Q: An isoleucine sits beside a lysine on a helix of this target, the dinitrogenase iron-molybdenum cofactor biosynthesis domain-containing protein from an Oscillospiraceae bacterium. How does the starting binder, a 114-residue nanobody, meet that site?

The target sequence is: MIKVLPIQSKLRQEEICIKCGVEYDADLLAYAVSVDDRLSGICQFKLTDKGGVIYDIAATTDHYDADALFVMGRGALNFIDLCGVHYATYVGNSAEDSLLKKIGFKKNNDGVYEIDLNGFFTDHCH

The starting nanobody is: QVQLQESGGGLVQAGGSLRLSCAASGSFSTINFMGWYRQAPGKQREFVAISSKNRGGAAGSVKGRFTISRDNAKNTVYLQMNSLEPEDTAVYYCNVEPESKDYWGQGTQVTVSA

Modelled complex:
Amino acid sequence: MIKVLPIQSKLRQEEICIKCGVEYDADLLAYAVSVDDRLSGICQFKLTDKGGVIYDIAATTDHYDADALFVMGRGALNFIDLCGVHYATYVGNSAEDSLLKKIGFKKNNDGVYEIDLNGFFTDHCH
Amino acid sequence: QVQLQESGGGLVQAGGSLRLSCAASGSFSTINFMGWYRQAPGKQREFVAISSKNRGGAAGSVKGRFTISRDNAKNTVYLQMNSLEPEDTAVYYCNVEPESKDYWGQGTQVTVSA
Repeated sequence: MIKVLPIQSKLRQEEICIKCGVEYDADLLAYAVSVDDRLSGICQFKLTDKGGVIYDIAATTDHYDADALFVMGRGALNFIDLCGVHYATYVGNSAEDSLLKKIGFKKNNDGVYEIDLNGFFTDHCH
Repeated sequence: QVQLQESGGGLVQAGGSLRLSCAASGSFSTINFMGWYRQAPGKQREFVAISSKNRGGAAGSVKGRFTISRDNAKNTVYLQMNSLEPEDTAVYYCNVEPESKDYWGQGTQVTVSA
């Protein structure tokens, strides 16, 4: 079972960042994903006046589970959308292009991954 | 089916150093993460440092003073603790994650006197 949960403490976030090989940032929100109680990845992100910003969608360094990362990425975007923020970008380097496109990001003319969340979670095709 | 043998704790004066070690044995193919946690009296257990096979890191509060290292052939993790302070006084626990379960050592006391 894939479970996506907010990380409860900054110390735990720092630990998980090390396990996923990404840089811990205390100013970021974070979700962790587990599969059958096994930690499988982290997503660090924040909300800004101009949109949500995803910094990491990264697996643990010992195991790559694309379906877990997909569910977590969608979970972070859904949270951003529920907070009234209907636009997000991905600015990290931990996620592969194929995963980002599967989640729903599109690369704009400047090479930036972005997503318009208006109607994204309420339309039949998501 | 994983047994952990911790060693290296003890009493040291402030500014001193200690090196903890923890050897894992038992039924496993590989150990993905090995680490150290500590618990001071009346406090919750807290993360100190963790290492994968190739890379480790420490909590910000001890970064620069504590260094984790690992001997993959011996399934042994080490914590080098330098510039020890009285606030580092705690029971230090080894933790290993061979697959989906955590295994914990018995703990080793580190006491740092002023």

A: Every structure and binding outcome discussed here is a computational prediction, not a measurement. Numbering runs sequentially along each chain, without an antibody scheme.

The isoleucine is target Ile18, and binder Phe47 and Ile50 lie against it. Phe47 also meets target Leu11 and Glu15, while its framework neighbour Tyr37 hydrogen-bonds to that glutamate. Target Lys19 touches binder Phe33 and Ile50 and forms a salt bridge with binder Glu97. Further hydrogen bonds run from binder Asn32, Arg55 and the Gly60 backbone to target Asp62, Gly21 and Glu14, respectively. Each variant is compared with the parent, meaning the best design so far.

Q: What does Arg55→Lys do in the binder's CDR2?

A: Predicted affinity is higher, and this variant becomes the parent. Arginine rests against target Gly21 and hydrogen-bonds to its backbone, whereas lysine keeps the positive charge but finds no lasting partner. The contacts do not explain the gain.

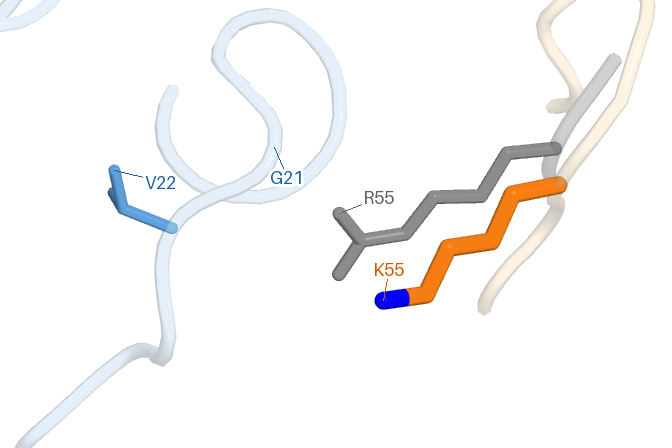
Arg55→Lys near target Gly21 and Val22, with the old side chain gray, the new one orange and target residues blue. Here and below, any dashes link polar atoms that lie close in one sampled model; the description keeps to bonds found in a majority of the models.

Q: What about Ile50→Gly together with Ala59→Gly, both in CDR2?

A: The pair outperforms the parent in silico and is carried forward. Ile50 lies against target Ile18 and Lys19, while Gly50 only grazes Ile18. Position 59 skims target Leu11 and Glu14 either way. Binder Ser52 and Lys55 now reach target Ile18, with Ser52 bonding to its backbone, although binder Phe33 leaves target Asp62. Removing bulk may let CDR2 settle closer to the helix, but neither substitution can be credited alone.

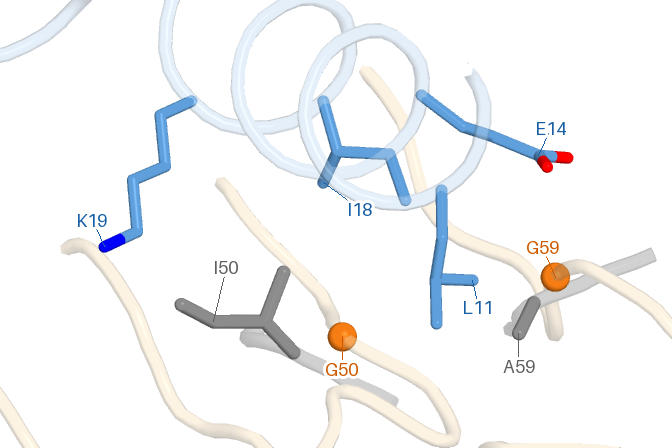
Ile50→Gly and Ala59→Gly with target Leu11, Glu14, Ile18 and Lys19.

Q: How does Asn32→Arg in CDR1 fare?

A: It underperforms in silico, so Asn32 stays. In this parent, the asparagine hydrogen-bonds to target Thr61 and touches Asp62. Arginine keeps the Asp62 contact but loses the bond, and no salt bridge appears despite the opposite charges. A well-placed neutral amide seems more useful here than a long cation.

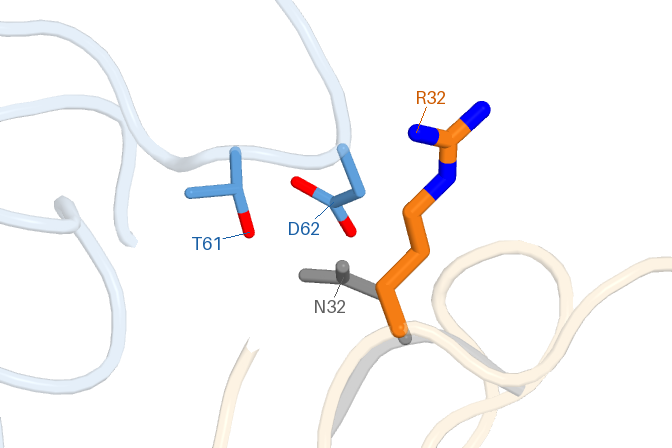
Asn32→Arg beside target Thr61 and Asp62.

Q: And Phe33→Tyr, next door in CDR1?

A: This raises predicted affinity, and Tyr33 joins the parent. Both rings lie against target Ile18 and Lys19, whose hydrocarbon portions suit an aromatic face. The added hydroxyl shows no hydrogen bond to the target, so the contacts leave the improvement unexplained.

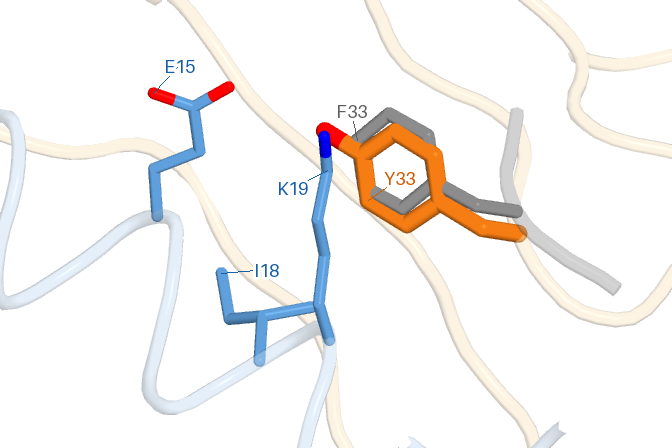
Phe33→Tyr with target Glu15, Ile18 and Lys19.

Q: What happens with Ser51→Asn and Ser52→Glu in CDR2?

A: Predicted affinity is far lower, and both serines stay. In the parent, Ser51 brushes target Ile18, while Ser52 sits against it and hydrogen-bonds to target Thr61. The variant cannot be placed reliably on the target. A longer, charged side chain may fit poorly at 52, though Asn51 could also be responsible.

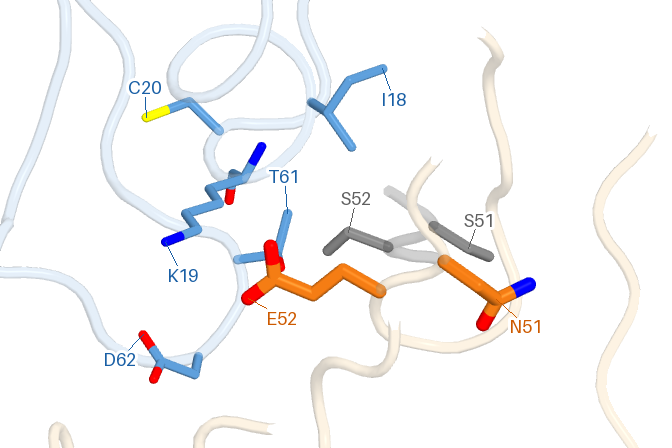
Ser51→Asn and Ser52→Glu near target Ile18, Lys19, Thr61 and Asp62.

Q: What about Ser52→Asn combined with Glu97→Tyr in CDR3?

A: This variant outperforms in silico and becomes the parent. Asn52 keeps serine's contact with target Ile18 and its bond to Thr61, rests against Thr61 too, and adds hydrogen bonds to the backbone of target Ile18 and Lys19. An amide can donate and accept such bonds, which plausibly suits the exposed backbone near a helix end.

Position 97 gives up its salt bridge with target Lys19 but also sheds a negative charge close to target Asp62. The tyrosine lies against target Leu39 and bonds to its backbone. Elsewhere, binder Lys55 draws back from target Gly21 and Val22, and binder Lys101 approaches the similarly charged target Arg38. The gain belongs to the two substitutions jointly.

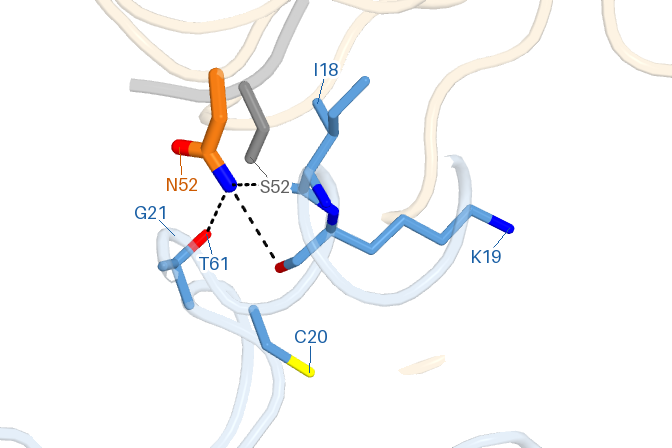
Ser52→Asn with target Ile18, Lys19, Cys20, Gly21 and Thr61.

Q: How do Asn52→Ser and Tyr97→Pro do together?

A: They underperform by a wide margin in silico, and the parent stands. Serine still meets target Ile18 and Thr61 but lacks the bonds to the helix backbone. Proline loses target Leu39 and only skims Asp62. New contacts from binder Tyr33, Lys53 and Lys55 to target Asp62, Thr61 and Gly21, respectively, do not compensate. Proline might also distort CDR3, but the two effects cannot be separated.

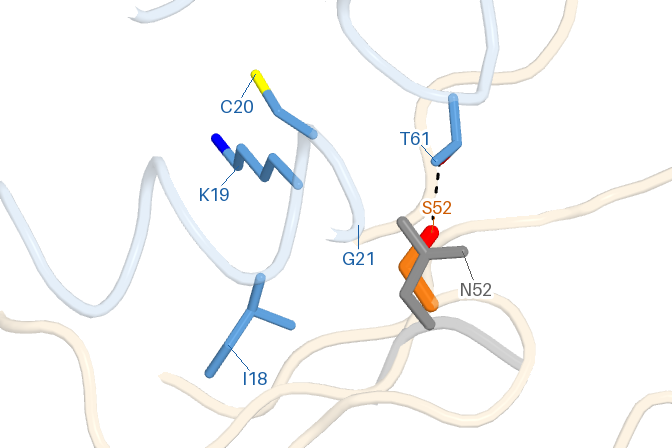
Asn52→Ser with target Ile18, Lys19, Cys20, Gly21 and Thr61.

Q: And Tyr97→Met alone?

A: Predicted affinity is about the same, so Tyr97 is retained. Methionine trades target Leu39 for contacts with Lys19, Thr60 and Asp62. Binder Ser100 leaves target Arg38 and bonds to the Leu39 backbone, and the backbone of binder Tyr33 bonds to target Asp62. These two large, uncharged side chains apparently support comparable arrangements.

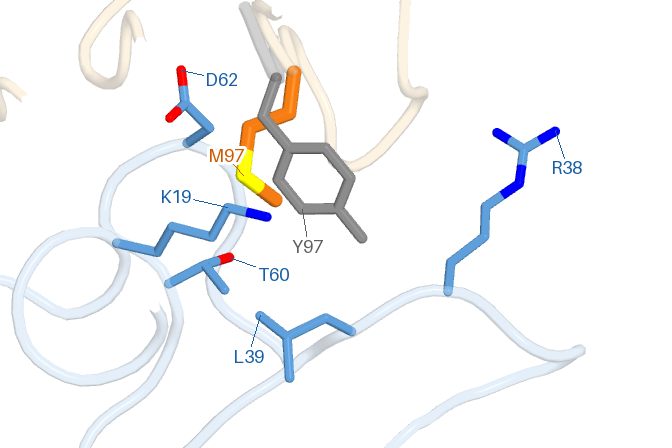
Tyr97→Met among target Lys19, Arg38, Leu39, Thr60 and Asp62.

Q: What comes of Tyr33→Arg in CDR1?

A: A large drop in predicted affinity, and tyrosine stays. Its ring covers target Ile18 and Lys19, whereas the arginine variant has no dependable binding geometry. Losing the ring while bringing a positive charge toward that lysine is a likely cause.

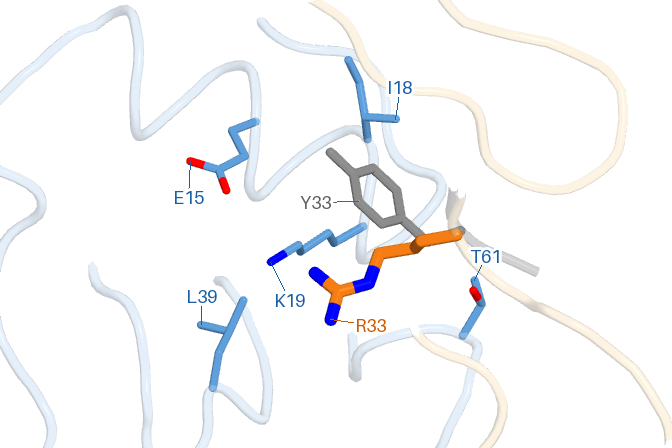
Tyr33→Arg, with the variant laid onto the parent's pose, near target Glu15, Ile18, Lys19, Leu39 and Thr61.

Q: Suppose Tyr33→Phe and Gly50→Ile restore two starting residues?

A: The variant underperforms heavily in silico and is set aside. In the parent, Tyr33 meets target Ile18 and Lys19, with Gly50 just reaching Ile18. With both reverted, the model settles on no convincing complex. Since both residues contact the helix in the starting design, context seems to matter: isoleucine may no longer fit once Asn52 lies against the target. This pair does not isolate that effect.

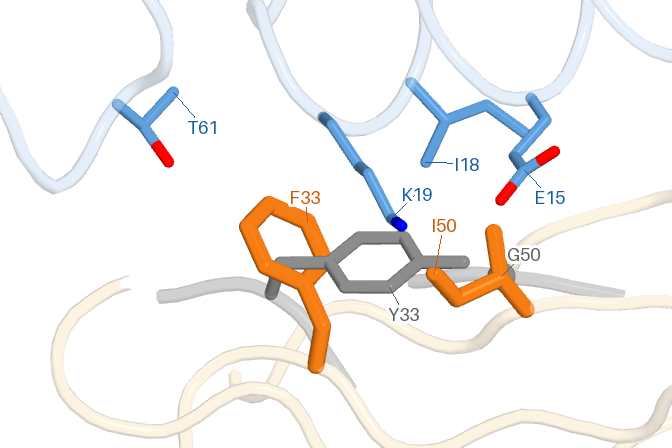
Tyr33→Phe and Gly50→Ile with target Glu15, Ile18, Lys19 and Thr61.

Q: What does Gly50→Pro do in CDR2?

A: Predicted affinity falls steeply, so Gly50 remains. Its light touch on target Ile18 gives way to an uncertain placement of the whole binder. Proline restricts the backbone and removes an amide hydrogen, either of which could disturb the shape of CDR2.

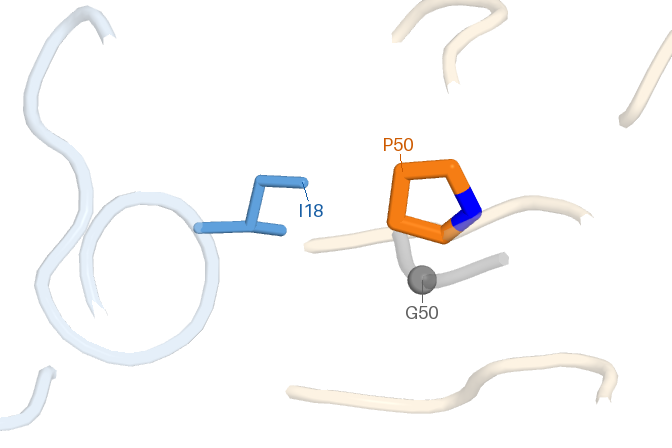
Gly50→Pro beside target Ile18.

Q: And Gly57→Ser, further along that loop?

A: It performs on a par with the parent in silico and is not adopted. Glycine grazes target Ile18, while serine rests on Gly21. Binder Asn54 gains contact with target Thr61, and the backbone of binder Gly60 bonds to target Glu14. Extra contacts need not mean higher predicted affinity.

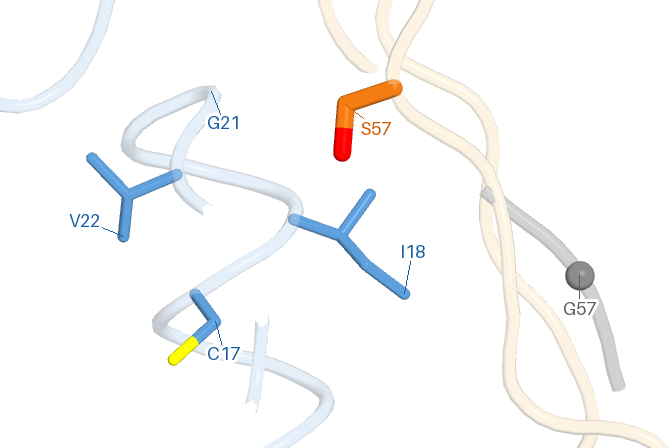
Gly57→Ser, with the parent laid onto the new pose, near target Cys17, Ile18, Gly21 and Val22.

Q: How does Asn32→Gln in CDR1 compare?

A: Predicted affinity is essentially unchanged, and Asn32 stays. Both amides touch target Thr61 and hydrogen-bond to its backbone. A little extra length seems acceptable when that bond survives, which it does not with arginine.

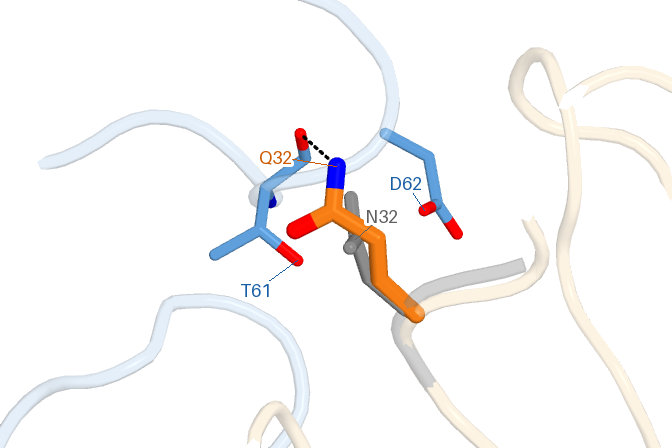
Asn32→Gln beside target Thr61 and Asp62.

Q: What about Tyr33→Gly?

A: In silico it underperforms severely, so the parent keeps Tyr33. Glycine has no side chain to lay over target Ile18 and Lys19, and no trustworthy complex emerges. Together with the arginine and phenylalanine results, this suggests that the position needs an aromatic surface.

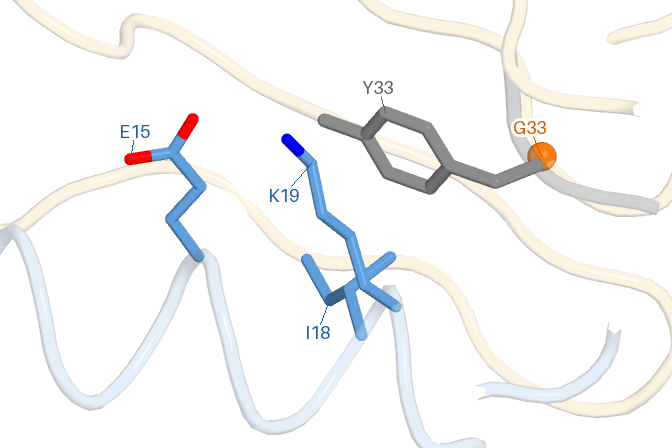
Tyr33→Gly with target Glu15, Ile18 and Lys19.

Q: How do Asn52→Phe and Gly56→Phe fare in CDR2?

A: Predicted affinity is much lower, and neither is kept. The parent's Asn52 bonds to target Ile18, Lys19 and Thr61, and its Gly56 lightly brushes Ile18. The variant's position on the target is unresolved. Phenylalanine's side chain cannot make those bonds, and two new rings may crowd the loop, but their shares of the loss are unknown.

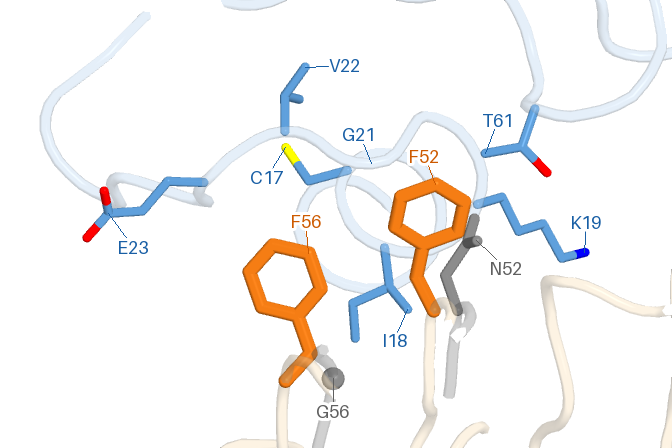
Asn52→Phe and Gly56→Phe near target Ile18, Lys19, Gly21, Val22 and Thr61.

Q: What does Asn52→Lys do by itself?

A: It greatly underperforms the parent in silico and is dropped. Lysine touches target Gly21 and Thr61 but makes none of asparagine's hydrogen bonds. Binder Asn32 also loses its hold on target Thr61, and binder Tyr97 no longer lies against target Leu39. A poor fit at 52 appears to unsettle the other two loops.

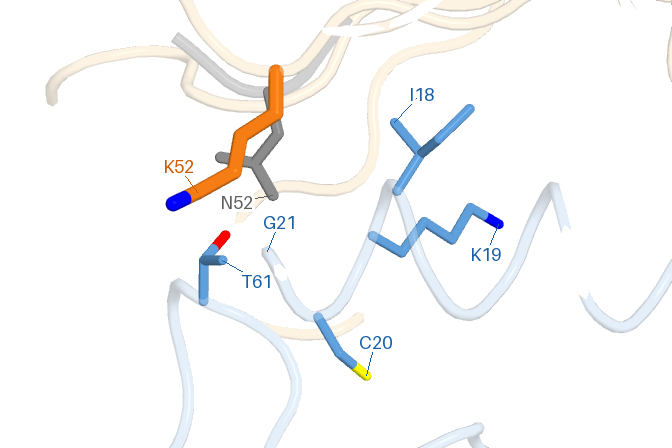
Asn52→Lys with target Ile18, Lys19, Cys20, Gly21 and Thr61.

Q: And Asn52→Trp?

A: Predicted affinity is again far lower, leaving Asn52 in place. The model offers no reliable arrangement to inspect. The bulky indole probably cannot fit where the small amide links the target's helix backbone to Thr61.

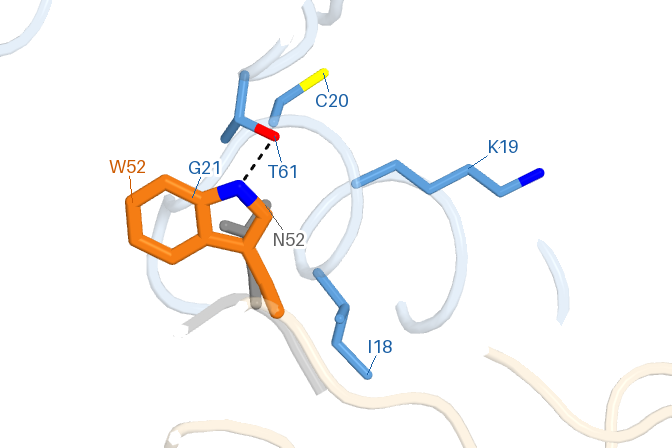
Asn52→Trp with target Ile18, Lys19, Cys20, Gly21 and Thr61.

Q: What happens with Lys101→Ile in CDR3?

A: The variant comes out about level in silico, so Lys101 remains. Lysine lies against target Arg38, bringing two positive charges close, whereas isoleucine hardly reaches it. Relief from repulsion may offset the lost contact.

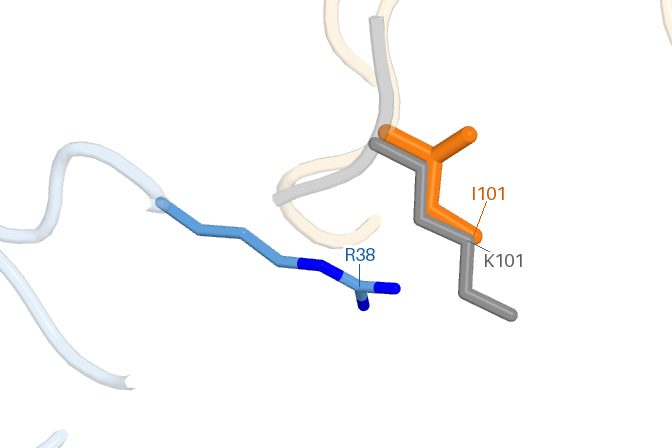
Lys101→Ile beside target Arg38.

Q: What about Gly50→Ala with Lys55→Val in CDR2?

A: There is little change in predicted affinity, and the parent is retained. Faint contacts become fuller ones, with Ala50 against target Ile18 and Val55 against Ile18 and Gly21. Binder Tyr97 also reaches target Lys19. However, binder Asn32 loses its bond to the backbone of target Thr61, and binder Asn52 no longer nestles against that threonine. Gains along the helix may be cancelled by losses at this target loop.

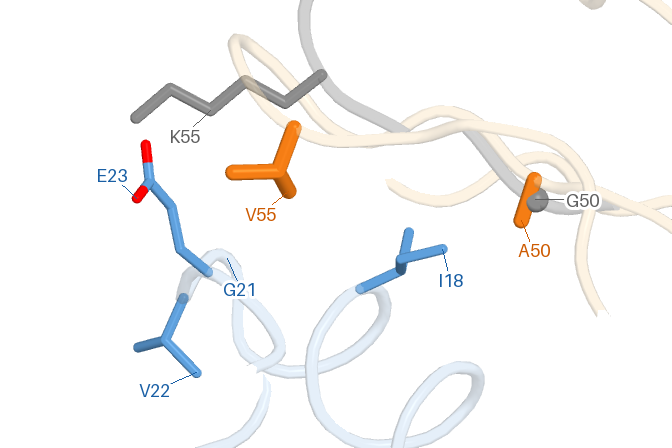
Gly50→Ala and Lys55→Val near target Ile18, Gly21, Val22 and Glu23.

Q: Which design is best overall?

A: It is the parent carrying Phe33→Tyr, Ile50→Gly, Ser52→Asn, Arg55→Lys, Ala59→Gly and Glu97→Tyr. It far outperforms the starting nanobody in silico, and its interface is predicted with confidence.

Its sequence is: QVQLQESGGGLVQAGGSLRLSCAASGSFSTINYMGWYRQAPGKQREFVAGSNKNKGGAGGSVKGRFTISRDNAKNTVYLQMNSLEPEDTAVYYCNVYPESKDYWGQGTQVTVSA

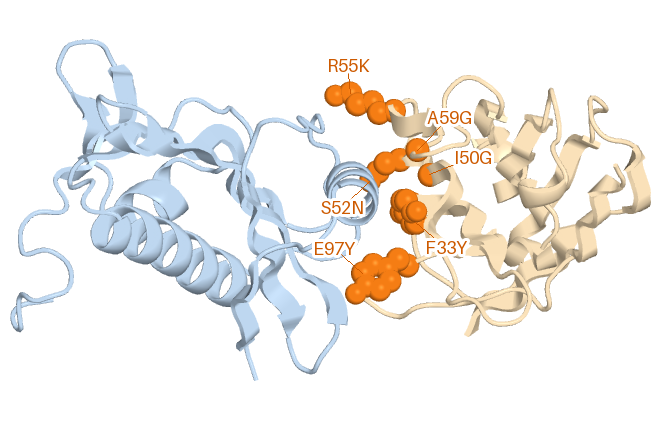
The whole final complex, with the target pale blue, the binder pale orange and side chains that differ from the start as orange spheres.

Q: What does this target want from a binder?

A: The predictions favor covering target Ile18 and Lys19 while hydrogen-bonding to their backbone and to nearby Thr61. That means an aromatic ring at binder position 33, preferably tyrosine, and a compact amide, asparagine, at 52. Either asparagine or glutamine at binder position 32 adds a bond to target Thr61. Binder position 50 appears best kept small, with glycine retained and alanine tolerated alongside Val55.

At binder position 97, the predictions accept a large, uncharged residue, either tyrosine against target Leu39 or methionine with other partners. The framework contributes too, though no variant tests it: binder Phe47 covers target Leu11, Glu15 and Ile18, binder Tyr37 bonds to target Glu15, and binder Lys63 forms a salt bridge with target Glu14. Binder Ser100 and Lys101 border target Arg38, and positions 57 and 101 each tolerate the substitution tried.

The predictions disfavor arginine at binder position 32, losing the ring at 33, proline at 50, and bulky or charged side chains at 52. Isoleucine at 50 and proline at 97 are also suspect, although that evidence comes only from paired substitutions.